Minibinder mutations against a bacterial response regulator

The target is a response regulator from a bacterial two-component system; the sequence used may be just one domain of the protein.

Target sequence: MPQSANILVIEDEEPMRVLLAAELADEGYDVVTAASGEEGLALFDAKRPDLVILDIKMAGIGGMKTLELMRERTLDVPVLLFTAYPEYKQDFNAWASDDYVVKSSDMAPLKEKIRFHLSARRNR

Starting binder, 67 residues: DIIKDILKILKKYVKKFPDDEKLQEYFNAAELMYKASLKDSEISKLQLEVTEKLIDRTIKVIKKLLQ

The two are predicted to dock like this:
Amino acid sequence: MPQSANILVIEDEEPMRVLLAAELADEGYDVVTAASGEEGLALFDAKRPDLVILDIKMAGIGGMKTLELMRERTLDVPVLLFTAYPEYKQDFNAWASDDYVVKSSDMAPLKEKIRFHLSARRNR
Amino acid sequence: DIIKDILKILKKYVKKFPDDEKLQEYFNAAELMYKASLKDSEISKLQLEVTEKLIDRTIKVIKKLLQ
Repeated sequence: MPQSANILVIEDEEPMRVLLAAELADEGYDVVTAASGEEGLALFDAKRPDLVILDIKMAGIGGMKTLELMRERTLDVPVLLFTAYPEYKQDFNAWASDDYVVKSSDMAPLKEKIRFHLSARRNR
Repeated sequence: DIIKDILKILKKYVKKFPDDEKLQEYFNAAELMYKASLKDSEISKLQLEVTEKLIDRTIKVIKKLLQ
């Protein structure tokens, strides 16, 4: 039986973090959450996730620096940017994470992208 | 405000099960997101929709606990 994928969610707003964790657990994923870029990087190093969901707009070091530091560690873990602020989309295409999803109460687009990137990684 | 009234009603039920971690987590998250929705008009629609989803999860847990 294949082991469930381990997803790291980096989101500083607790209610969104709670909702994301619950929605992804319902899909069968093993979800770990971080409330900051700093905590997220520590868990990235400790847990070795199969995929990261990263909010761009966070306090502290912020989502962009968090992405940069994760890319310095490895390029093999897909990082999906997840933000309520669609104006960042153009800025991230040149430095792209593996994908970009605008936050919505409809989680289907996020879930579809997670399945796509996890499937592509396993076929490599 | 319908969402405020719903949260007030749910709080009474949530207090009956103080040791259920999911119930406390979902309800507390719903209250926090509702309060945030009152402060940021640019994304308040998303925040209210997230609040509604957390309310739905809270209600599902309450229904299970009352069975």

The site centres on a target helix bearing the nonpolar P15, M16, V18, L19 and A22, with acidic E13 and E14 near one end and E23 and D26 at the other. Neighbouring target loops supply A84, Y85, K103, S104 and S105. The binder meets this surface with helices 2 and 3 and the loop between them.

All structures and binding effects described here are computed predictions, not measurements. Mutations always refer to the binder. Each mutant is built on, and compared with, the incumbent, meaning the best design so far.

The first mutant is L32I+D40L+K53M. In the binder, L32 on helix 2 grazes target E14 and P15, and loop residue D40 has no lasting contact. K53 on helix 3 lies against target L19 and S105 and hydrogen-bonds to the S105 backbone. This mutant ranks lower than the starting design and is dropped. It cannot be placed on the target with confidence, so its contacts are unknown and no single mutation can be blamed.

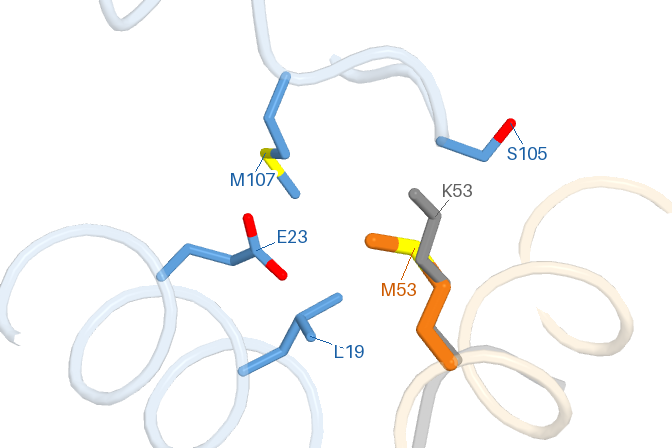
K53M beside target L19, E23, S105 and M107, with the old side chain gray, the new one orange and target residues blue, as in all close-ups. Each close-up shows one of several predicted models, with close polar atoms joined by dashes; a bond that most other predictions lack is treated as absent in the text.

A29W replaces a helix 2 alanine that sits against target P15 and V18. Predicted binding is reduced, and alanine stays. No reliable bound arrangement emerges. The likely reason is steric: where a methyl group already reaches the target helix, there is little room for an indole ring.

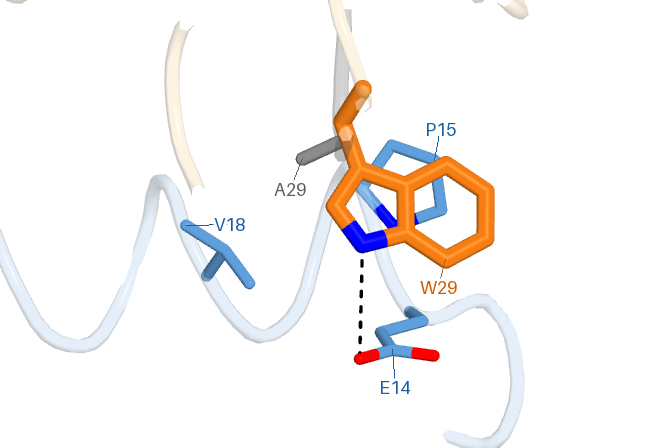
A29W with target E14, P15 and V18.

I43H changes a binder loop residue that rests on target Y85. The mutant is predicted to bind more tightly and becomes the incumbent. Histidine keeps the same partner, so the gain may come from the nature of the contact, with a flat, polar ring suiting the tyrosine better than a branched aliphatic chain does.

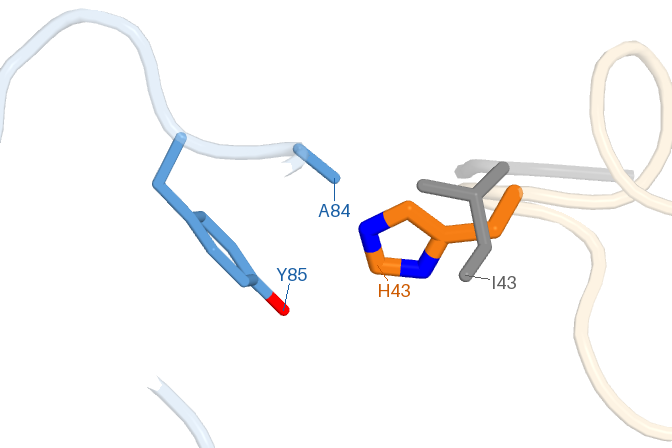
I43H next to target A84 and Y85.

Q47K alters a helix 3 glutamine that only brushes target E13. The modelled interface improves, and the mutation is carried forward. Lysine also makes only glancing contact with E13, while binder H43 now reaches target A84 too. Attraction between opposite charges, which needs no close packing, could explain the gain, as could the added loop contact.

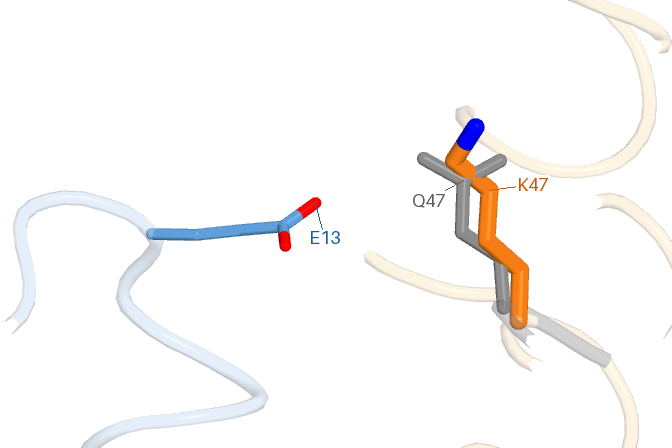
Q47K and target E13.

D56E lengthens an acidic side chain on helix 3 that has no consistent partner on the target. Predicted binding is essentially unchanged, so the incumbent keeps aspartate. Glutamate finds no partner either, and retaining the same charge away from the interface probably changes little.

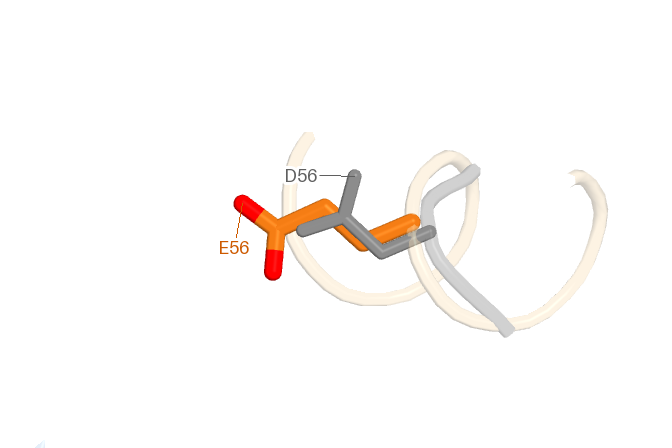
D56E, with no target residue near enough to draw.

Y26I swaps out the helix 2 tyrosine that covers target V18 and A22. This mutant is predicted to bind more weakly and is set aside. Isoleucine just skims V18 and no longer meets A22, which suggests that being hydrophobic is not enough here: the side chain also needs the reach to span both target residues.

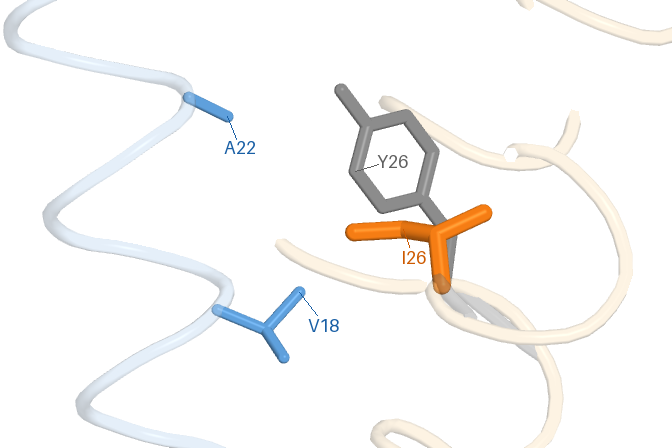
Y26I opposite target V18 and A22.

K53H replaces the lysine that, in the incumbent, lies along target L19 and S105. The modelled interface deteriorates, and lysine is retained. Histidine touches both residues and even adds a hydrogen bond to the S105 backbone, so the contacts do not explain the loss. Lysine's flexibility, or its positive charge near target E23, may matter, since histidine is stiffer and mostly neutral.

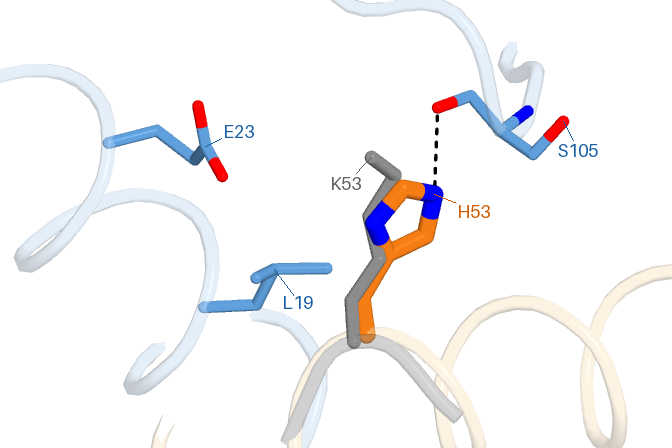
K53H among target L19, E23 and S105.

L32I+M33F+E52I changes both interface helices. Binder L32 lightly touches target E14 and P15, binder M33 sits on target E13 and P15, and binder E52 makes no regular contact. Predicted binding is improved, and all three mutations enter the incumbent. I32 now settles against target P15, while F33 keeps the methionine's partners and adds target M16, which binder L46 also reaches. I52 stays off the target. Fuller burial of the target's P15 and M16 is a plausible cause, though this mutant cannot divide the credit.

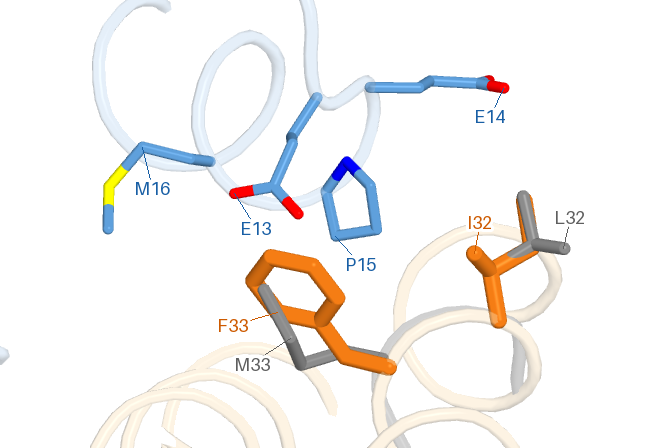
M33F and L32I with target E13, E14, P15 and M16.

D19G removes a side chain from the binder's first loop, where it has no stable contact with the target. The mutant ranks about level with the incumbent and is not adopted. Glycine makes no contact either. Binder L46 loses touch with target K103, apparently at little cost.

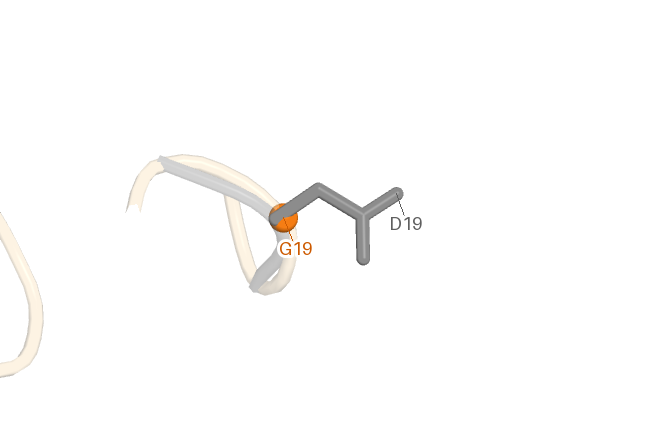
D19G, with no target residue within drawing distance.

K63E reverses a charge near the end of helix 3, at a position that does not engage the target. The mutant is predicted to bind much more tightly and takes over as incumbent. Glutamate does not engage the target either, so contacts cannot account for this large gain. One possibility is that it stabilizes the helix by easing repulsion among the binder's own lysines, which include K60 and K64.

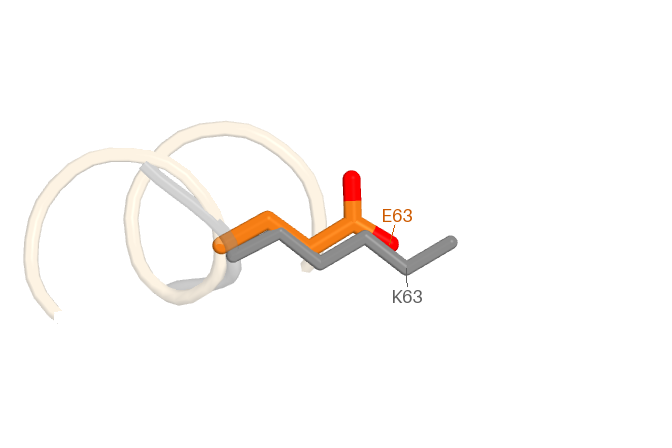
K63E, too far from the target for any of its residues to be drawn.

L46E puts an acid in place of the helix 3 leucine nestled against target M16, K103 and S104. Predicted binding is reduced, so leucine remains. Glutamate makes only marginal contact with those residues, and binder V50 loses target M16. Although K103 offers an opposite charge, this spot seems to favor nonpolar packing, perhaps because a carboxylate is costly to remove from water.

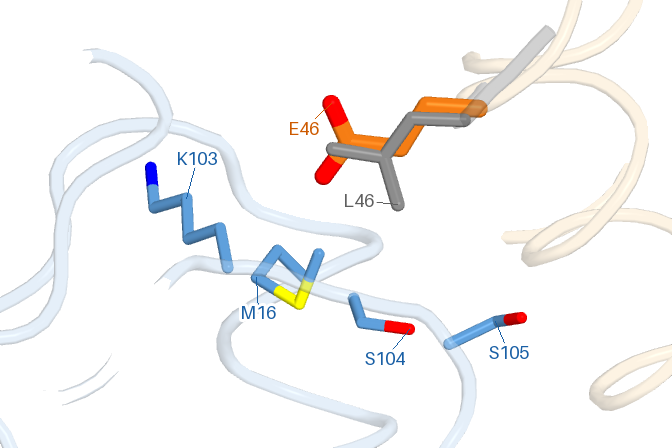
L46E facing target M16, K103, S104 and S105.

In Y26R+F33A+E49Q, the residues replaced are the tyrosine over target V18 and A22, the phenylalanine on target E13, P15 and M16, and the glutamate hydrogen-bonded to target S105. The combination ranks lower and is discarded. R26 merely brushes the tyrosine's partners, A33 retains only target P15, and Q49 preserves the hydrogen bond. Binder A29 loses target P15, while binder V50 shifts from target M16 to P15. Losing the aromatic packing probably hurts, but the individual effects are not separated.

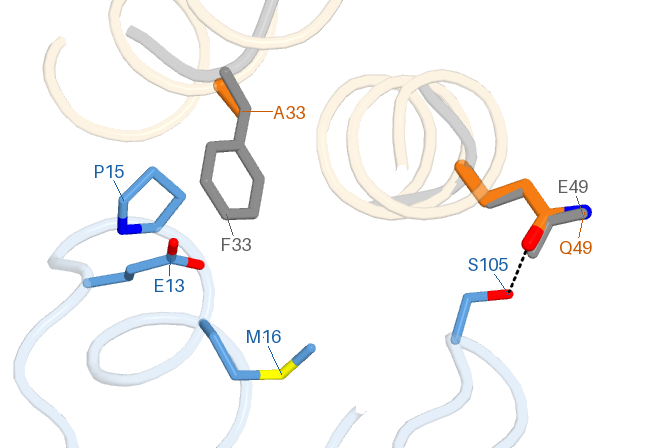
F33A and E49Q with target E13, P15, M16 and S105.

F33I changes only the phenylalanine that spans target E13, P15 and M16. The modelled interface deteriorates, and the incumbent stands. Isoleucine holds on to P15 alone, and binder L46 and V50 both lose target M16. As with alanine, a shorter side chain falls short of M16, suggesting that the ring both covers this methionine and helps helix 3 close around it.

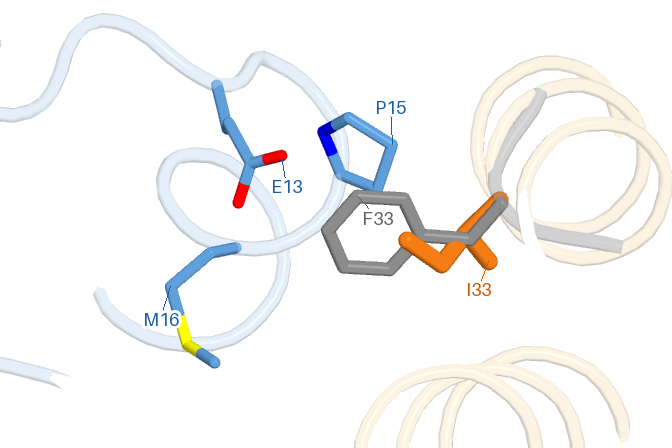
F33I against target E13, P15 and M16.

V50F enlarges the helix 3 valine that contacts target M16 and L19. Predicted binding is about the same, and valine is kept. Phenylalanine retains both partners and adds target S104 and S105. Binder E49 gains packing against target S105, and binder K53 forms a salt bridge with target E23 and a hydrogen bond to the S105 backbone. In exchange, binder F33, L46 and K53 lose target E13, M16 and L19, respectively. The ring appears to fit through a rearrangement whose gains and losses cancel.

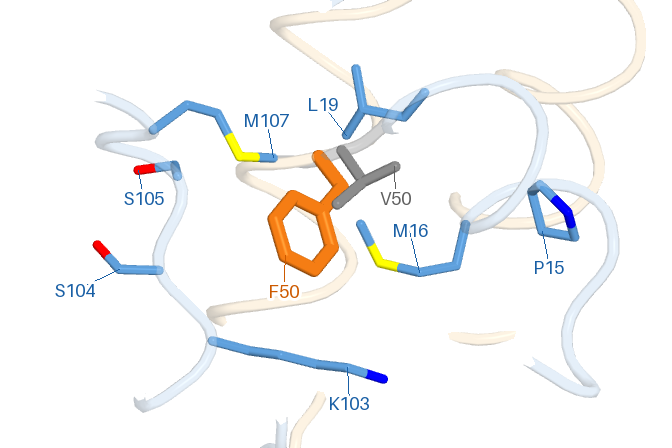
V50F amid target P15, M16, L19, K103, S104, S105 and M107.

E25D+A29V+F33L runs along helix 2, where E25 leans on target V18, A29 on target P15 and V18, and F33 on target E13, P15 and M16. This mutant is predicted to bind far more weakly and is not kept. Its position on the target is too uncertain to assign contacts. Crowding at binder position 29 would agree with A29W, but shortening E25 or removing the F33 ring could also contribute.

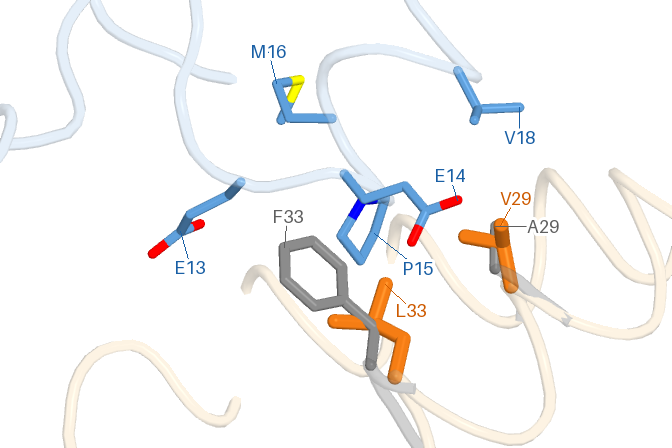
A29V and F33L with target E13, E14, P15, M16 and V18.

H43V replaces the loop histidine lying against target A84 and Y85. The mutant ranks lower, leaving histidine in place. Valine has no persistent target contact, and the incumbent's hydrogen bond from binder E42 to target Y85 disappears. Both isoleucine and valine thus trail histidine, consistent with a ring seating this loop better than a branched aliphatic group.

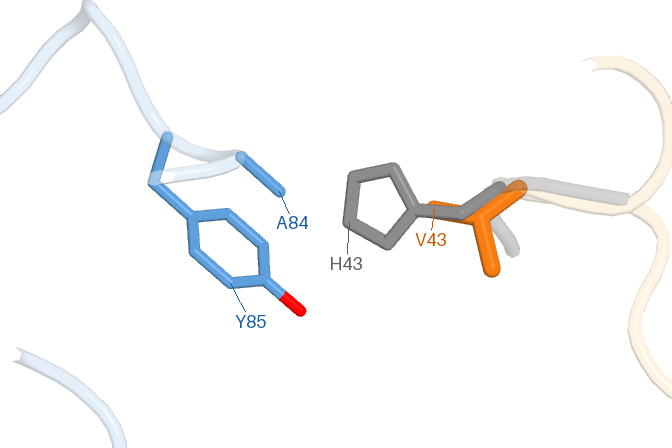
H43V near target A84 and Y85.

E49Q, now on its own, neutralizes the helix 3 glutamate that hydrogen-bonds to target S105. Predicted binding is effectively unchanged, and the incumbent keeps glutamate. Glutamine only grazes S105 here, although it formed the hydrogen bond in Y26R+F33A+E49Q. Neither the charge nor the bond seems to add much, which points to the other two mutations for that earlier loss.

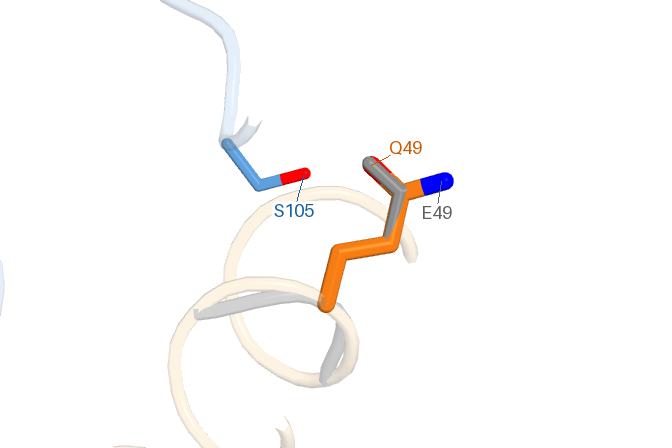
E49Q alongside target S105.

The best design overall is the incumbent established by K63E, carrying L32I+M33F+I43H+Q47K+E52I+K63E. It ranks far higher than the starting design, and its interface is predicted with confidence.

Final sequence: DIIKDILKILKKYVKKFPDDEKLQEYFNAAEIFYKASLKDSEHSKLKLEVTIKLIDRTIKVIEKLLQ

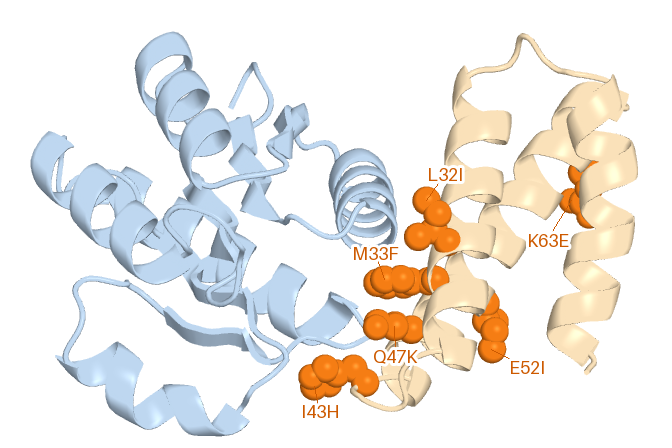
The whole final complex, with the target pale blue, the binder pale orange and the side chains that differ from the start as orange spheres.

The predictions favor a binder that fits closely over the nonpolar face of the target helix. On binder helix 2, that means tyrosine at 26 to span target V18 and A22, a small alanine at 29, and phenylalanine at 33 to reach target P15 and M16. On helix 3, it means leucine at 46 and a nonpolar residue at 50, where valine and phenylalanine fare alike. Binder L54 also covers target P15 and L19, and binder R57 forms salt bridges with target E23 and D26, though neither is tested by mutation.

Around this core, the predictions prefer histidine at binder position 43 against target A84 and Y85, and lysines at 47 and 53 near the target's acidic residues, while 49 accepts glutamate or glutamine. Glutamate at 63 is strongly favored over lysine despite lying outside the interface. The changes to avoid, by these predictions, are added bulk at 29, shorter aliphatic replacements for the rings at 26, 33 and 43, an acid at 46, and histidine at 53.